Interviewer: The target is the tyrosine recombinase XerC from Streptococcaceae, possibly just one domain of it, and the site is a mostly helical surface toward its C-terminal end.

The target sequence: MAFLDYVANEYEVKLSNRAKSSFYKNKERDLAIIALLLASGVRLSEAVNLDLKDVNLNMMVIEVTRKGGKRDSVNVAAFAKPYLENYLAIRSHRYHAEKTDTAFFLSLYRGVANRMDASSIEKMVGKYSEDFKIRVTPHKLRHTLATRLYDATKSQVLVSHQLGHASTQVTDLYTHIVNDEQKNALDKL

The starting minibinder, 67 residues long: MGLTKEQIEAIAEAFLAIMYTSESKEEAEKKLDELFEKLYEKFPEARKVLERIKEASKEILDEYFSQ

In silico complex, binder last:
Amino acid sequence: MAFLDYVANEYEVKLSNRAKSSFYKNKERDLAIIALLLASGVRLSEAVNLDLKDVNLNMMVIEVTRKGGKRDSVNVAAFAKPYLENYLAIRSHRYHAEKTDTAFFLSLYRGVANRMDASSIEKMVGKYSEDFKIRVTPHKLRHTLATRLYDATKSQVLVSHQLGHASTQVTDLYTHIVNDEQKNALDKL
Amino acid sequence: MGLTKEQIEAIAEAFLAIMYTSESKEEAEKKLDELFEKLYEKFPEARKVLERIKEASKEILDEYFSQ
Repeated sequence: MAFLDYVANEYEVKLSNRAKSSFYKNKERDLAIIALLLASGVRLSEAVNLDLKDVNLNMMVIEVTRKGGKRDSVNVAAFAKPYLENYLAIRSHRYHAEKTDTAFFLSLYRGVANRMDASSIEKMVGKYSEDFKIRVTPHKLRHTLATRLYDATKSQVLVSHQLGHASTQVTDLYTHIVNDEQKNALDKL
Repeated sequence: MGLTKEQIEAIAEAFLAIMYTSESKEEAEKKLDELFEKLYEKFPEARKVLERIKEASKEILDEYFSQ
């Protein structure tokens, strides 16, 4: 939360007037992205692929496309709601969105709305963290949720599900290794 | 003298706890080494299997912390 508060309230203090203008252009969107990553733990690729229809702020649930094309419902922590709502309030007029612009997070390039890409989010987080007390990356934001959720629940199953890891993937790998060693032992008889 | 299903699940749970609570790959690998030293002591007959499991776990850590 400290990084989110820094970007919301402190980052602008040292900016030149031109840098402030650029910051204010994207402030609501950038805060919404950081808040979403902290509140859901989704991968960066999953965040950029969100469409408007995939986000339910009444239920605080998003629908994401996982590796392999599978659709999955992800709970979003309540603290992110005001940030996501603030972005939605300005999304269409600020980014010149038309009905065909389905992406949740938009960029504006030469007056035209575009789906934001993952590299732009990496650069944005890096920019905001440059003078922050520690370097921040999108992975660190995701890991922060993992740590906090595990500390609160002591459930690796819940954390794995939240982050989109197959909960059985590690157990299946270990089982395969055990079975392979049993076969090797039998073959030496 | 293999590992039971319950033992495999417990090791997987311990590994995932280490991964999710560690701030770096280096911290996670240190905790993983410590876990497996205890497992080698408790299950000396499964040493070879446990060494293979530890190596597979390190590969998962590499992937997790490199993203």

How are mutations judged?

Designer: Structures and outcomes alike are computed, with nothing measured in a lab. Each design is made from the best so far, the reference, and compared with it. Mutations carry forward only when their design becomes the reference.

Interviewer: Is Y64L, in the binder's third helix, an improvement or a regression?

Designer: A large predicted regression. Y64 rests against the target's H139 and H165 and hydrogen-bonds to its H143. Leucine has neither ring nor hydroxyl, which may be why no reliable binding arrangement emerges.

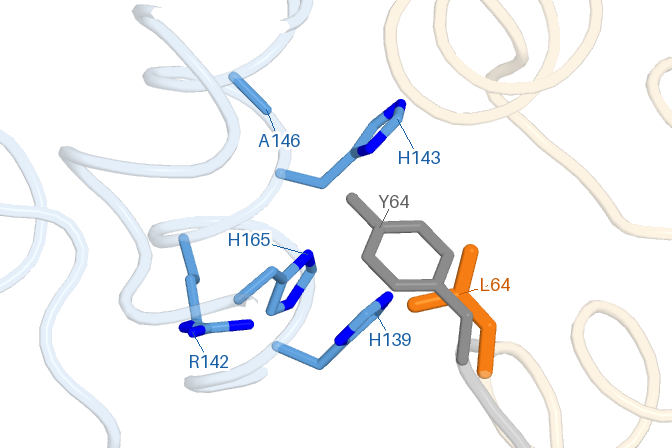
Y64L overlaid on the earlier pose, with the old side chain gray, the new orange, and target residues including H139, H143 and H165 blue. The close-ups each come from a single predicted structure, whose polar contacts are dashed; the text follows the consensus of the predictions, so the two can differ.

Interviewer: Would G2S with I53M be expected to raise or lower binding?

Designer: Raise it greatly, most likely, and this becomes the reference. In the binder's opening loop, S2 hydrogen-bonds to target Q182, where glycine had no steady partner. In helix 3, the more flexible M53 lies against target Y174 and I177, as isoleucine did. Either mutation could be responsible.

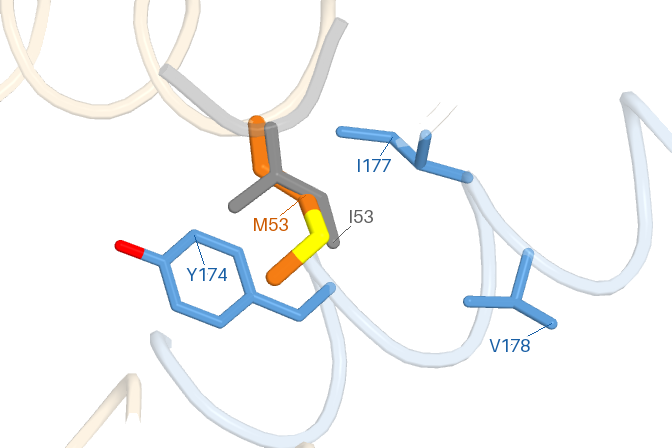
I53M beside target Y174, I177 and V178.

Interviewer: Gain, loss or no change from L16D with T21S, in helix 1?

Designer: No real change is predicted. Binder position 16 keeps target Q156 but loses V170, while serine touches target Y150 as threonine did. Binder K48 gains a salt bridge to target E181, possibly offsetting the lost packing.

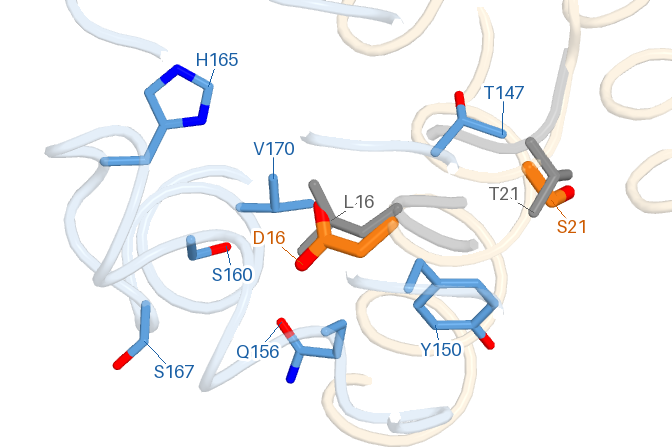
L16D and T21S with target Y150, Q156 and V170.

Interviewer: After V49I, in helix 3, does the binder hold on more or less avidly?

Designer: Apparently neither; modelled binding looks unchanged. Valine touches target V178 and E181, while the larger isoleucine keeps only E181. Binder K48 again gains that salt bridge.

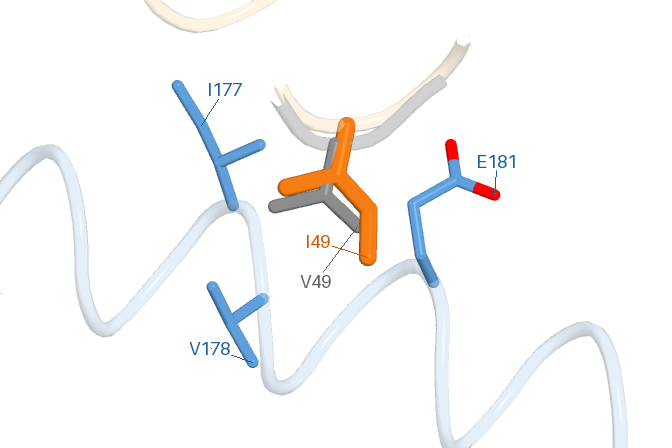
V49I near target I177, V178 and E181.

Interviewer: Does E13Q with M53Y tend to improve or spoil binding?

Designer: It tends to spoil predicted binding badly. In the reference, E13 in helix 1 meets target Q156, and M53 meets target Y174 and I177. The variant cannot be placed with confidence. Tyrosine may be too bulky there, but its effect isn't isolated.

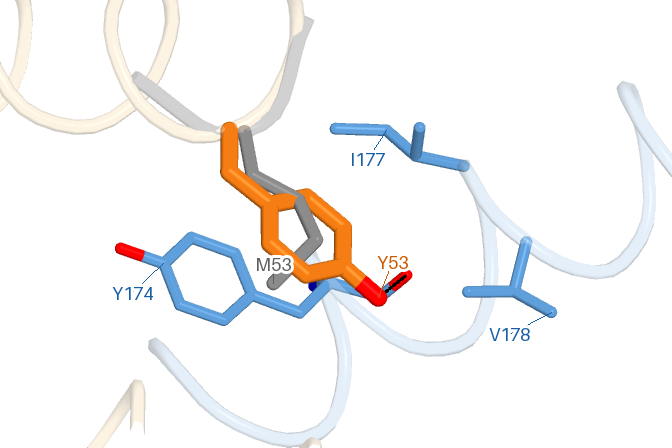
M53Y beside target Y174, I177 and V178.

Interviewer: On the current reference, is Y64L an improvement or a regression?

Designer: Again a large computed regression. Here Y64 both touches and hydrogen-bonds to target H143, and with leucine the complex is uncertain. The repeat suggests that hydrophobicity alone cannot replace this tyrosine.

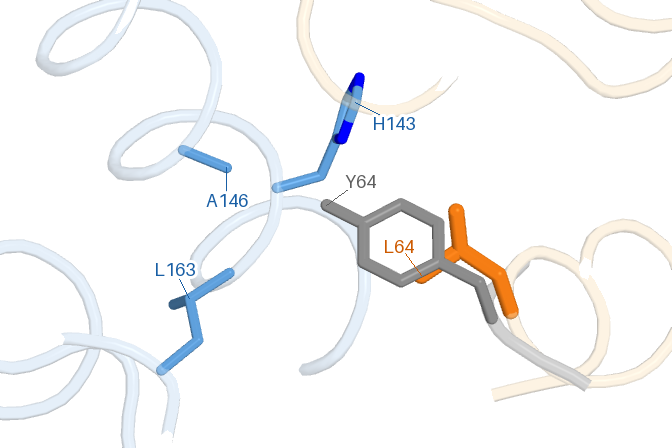
Y64L overlaid on the earlier pose, with target H143, A146 and L163.

Interviewer: Should M19A with V49I raise or lower binding?

Designer: Lower it sharply, by the prediction, leaving no dependable pose. M19, in helix 1, only grazes target H143 and H165, while V49 meets target V178 and E181. Since V49I alone is neutral, suspicion falls on M19A or the combination. Methionine's faint contacts don't explain this; perhaps it supports the binder's fold.

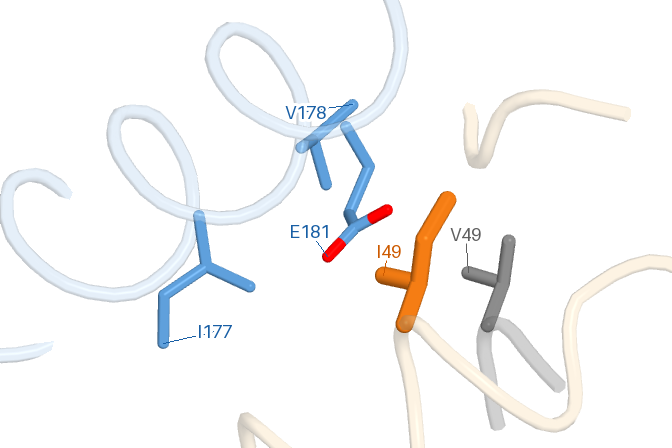
V49I with target I177, V178 and E181.

Interviewer: Gain, loss or no change from A46S, in a binder loop?

Designer: A predicted gain, and the new reference. Neither alanine nor serine steadily touches the target, and binder Y20 loses its contact with target L163, so the contacts don't account for it.

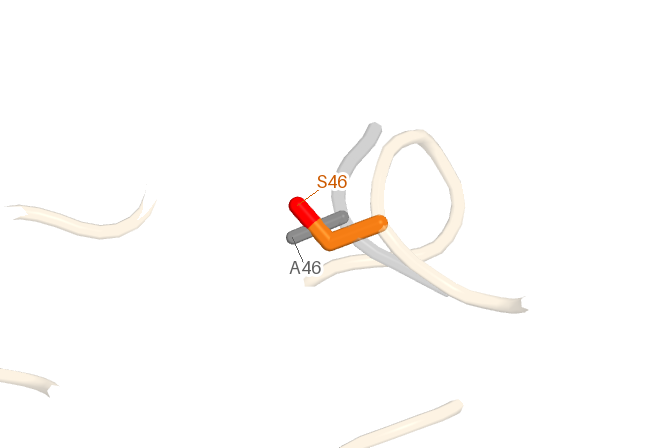
A46S, with no target residue close enough to draw.

Interviewer: With Y20F and F65L, is binding more or less avid?

Designer: Much less, the prediction suggests. Y20, in helix 1, hydrogen-bonds to target S160 and H165. Phenylalanine stays in place and keeps the backbone bond to target T147, but loses those two bonds. In helix 3, position 65 shifts from target H143 to H139, and neighboring Y64 stops packing against target H143 and H165. The missing hydroxyl is a plausible cause, though both mutations may contribute.

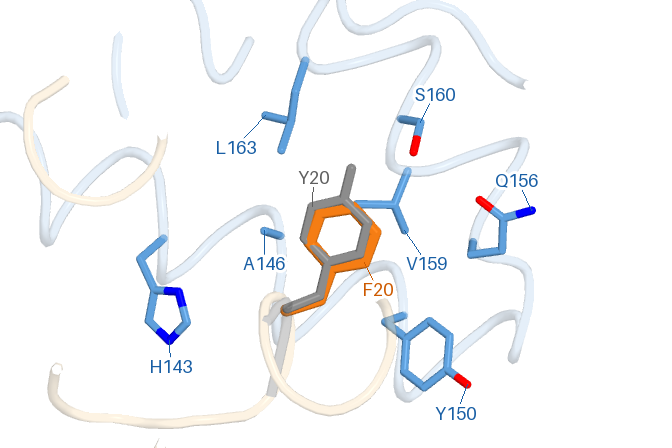
Y20F amid target A146, Q156, V159, S160 and L163.

Interviewer: Does M1S tend to improve or spoil binding?

Designer: It seems to do neither, as modelled. The binder's first residue has no lasting target contact in either form.

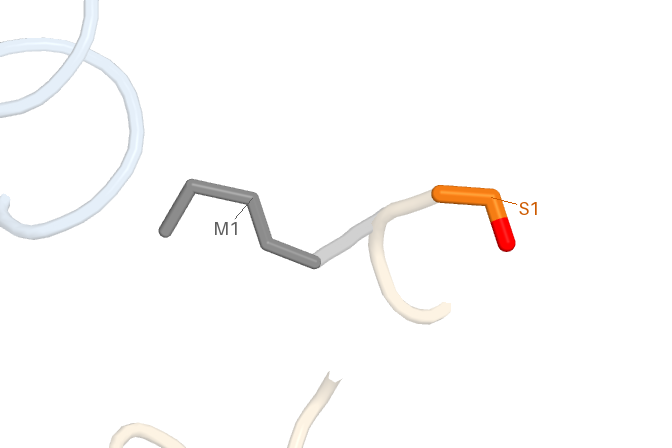
M1S, with the old binder overlaid on the new pose and no target residue near enough to draw.

Interviewer: Is T21I with K48N an improvement or a regression?

Designer: A large predicted regression. T21 normally lies against target Y150, and K48, in helix 3, touches target E181 while sitting near the like-charged K188. Removing that repulsion might seem helpful, yet no convincing complex forms, and the two mutations can't be separated.

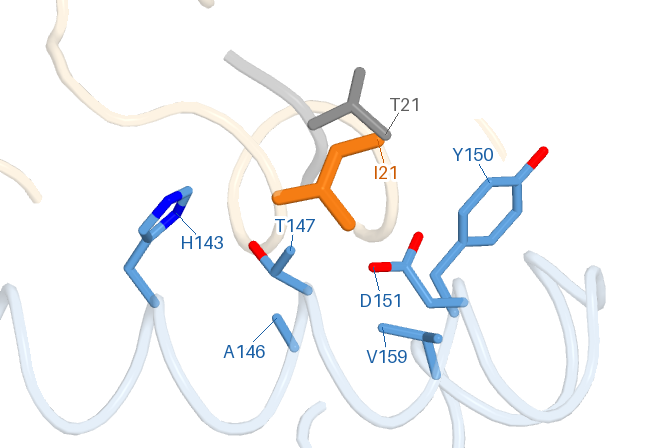
T21I near target T147, Y150 and D151.

Interviewer: Would L16K with M53I raise or lower binding?

Designer: It is expected to lower it considerably. K16 keeps target V170 but loses Q156, and binder A12 loses V170. I53 still meets target Y174 and I177. New packing by binder S2 on Q182 and V49 on I177 apparently doesn't compensate. This fits a preference for methionine at 53, but lysine could equally be responsible.

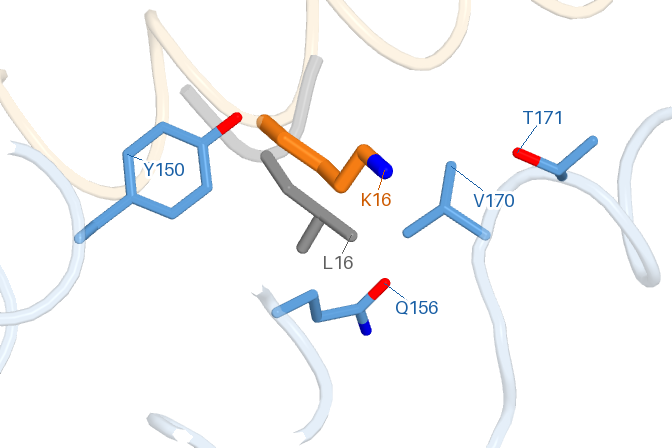
L16K with target Y150, Q156, V170 and T171.

Interviewer: Gain, loss or no change from A12G with T21D?

Designer: A heavy computed loss, with the binder's placement unresolved. In the reference, A12 nestles against target V170, T171 and Y174, and T21 against Y150. Glycine removes a methyl group and may loosen helix 1, while aspartate brings a charge beside an aromatic ring. Either could hurt.

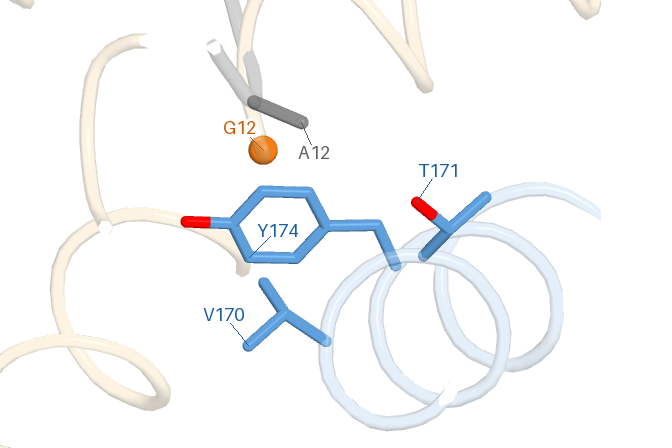
A12G facing target V170, T171 and Y174.

Interviewer: After T21A with M53Y, more avid or less?

Designer: Far less, it seems from the prediction. These mutations alter the side chains meeting target Y150, Y174 and I177, and no trustworthy pose remains. Both designs containing Y53 fare badly, which hints at crowding, though neither tests it alone.

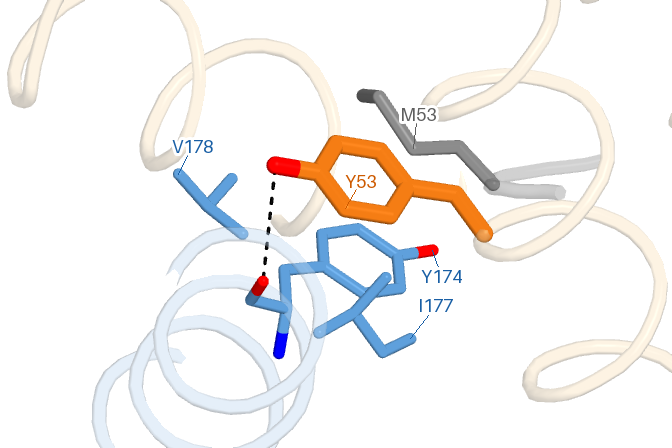
M53Y near target Y174, I177 and V178.

Interviewer: Does A12W with K48N tend to improve or spoil binding?

Designer: It tends to spoil modelled binding severely. W12 keeps target V170 and Y174 but loses T171, and binder F15 and L16 both lose V170, as though the large ring wedges helix 1 away. N48 also gives up target E181, so the blame may be shared.

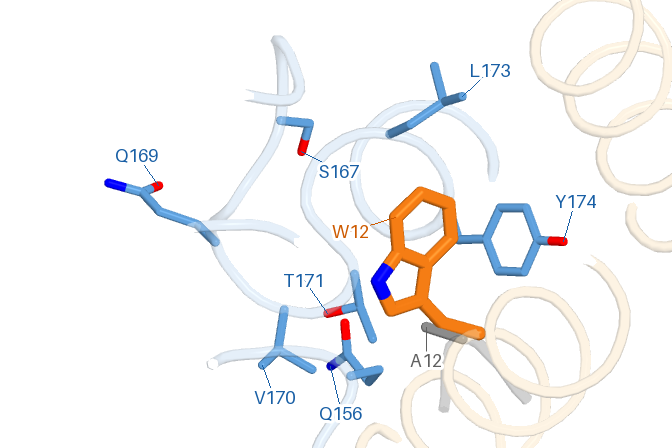
A12W among target V170, T171, L173 and Y174.

Interviewer: Is S22Q with S57D an improvement or a regression?

Designer: A predicted improvement, and it becomes the reference. Binder loop position 22 keeps its backbone hydrogen bond to target H143. In helix 3, D57 retains serine's hydrogen bond to target Y174 and adds packing there; a carboxylate may suit that hydroxyl better. Binder Y20 regains target L163, while V49 loses target V178. Neither mutation earns sole credit.

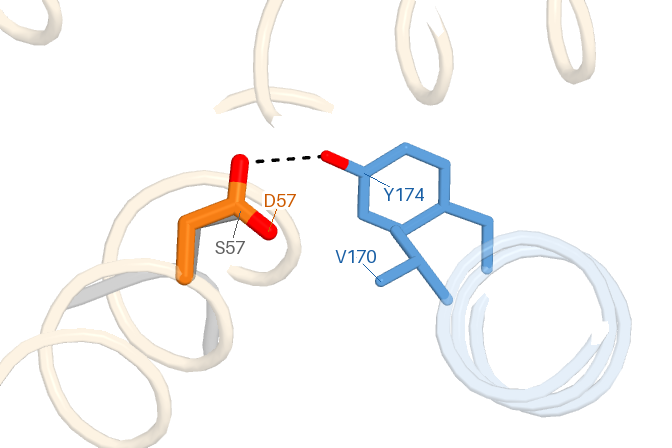
S57D beside target V170 and Y174.

Interviewer: Would E23D with V49I raise or lower binding?

Designer: Neither; predicted binding stays about level. Binder loop residue E23 only brushes target K140 and H143, and the shorter aspartate makes no steady contact. Position 49 keeps target E181. Binder Q67 loses a hydrogen bond to target R43 at little apparent cost.

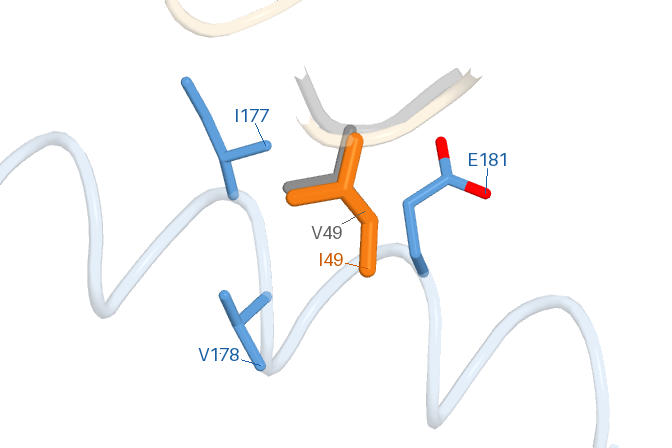
V49I alongside target I177, V178 and E181.

Interviewer: Which design is best overall?

Designer: The one carrying G2S, S22Q, A46S, M53 from I53M, and S57D. Its modelled interface is confident, and its predicted binding is far better than the starting design's.

Its sequence: MSLTKEQIEAIAEAFLAIMYTQESKEEAEKKLDELFEKLYEKFPESRKVLERMKEADKEILDEYFSQ

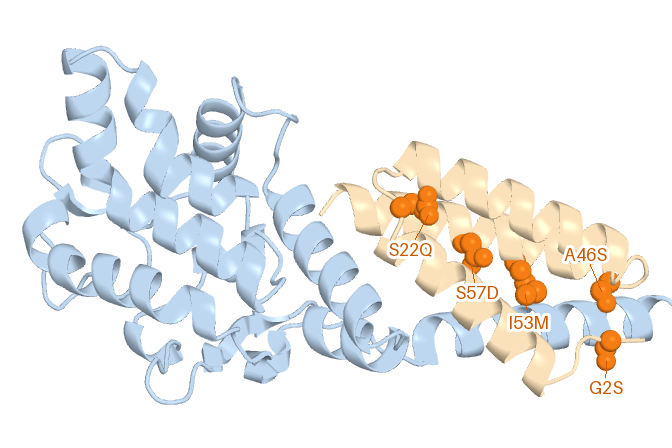
The whole final complex, target pale blue and binder pale orange, with side chains that differ from the start as orange spheres.

Interviewer: So what does this target want from a binder?

Designer: The predictions favor tyrosines that both pack and hydrogen-bond: binder Y64 at target H143 and, less conclusively, Y20 at target S160 and H165. They favor surrounding target Y174 with the binder's nonpolar I8, I11, small A12 and flexible M53, plus a hydrogen-bonding partner such as D57. Binder R52 pairs with the target's acidic D180 and E181, suggesting a positive charge there, though it is never varied. Serine is preferred at 46, away from the interface.

The predictions disfavor leucine at binder position 64. With less certainty, since these come in pairs, they also advise against phenylalanine at 20, tyrosine at 53, glycine or tryptophan at 12, alanine at 19, lysine at 16, asparagine at 48, and giving up the small hydroxyl-bearing side chain at 21.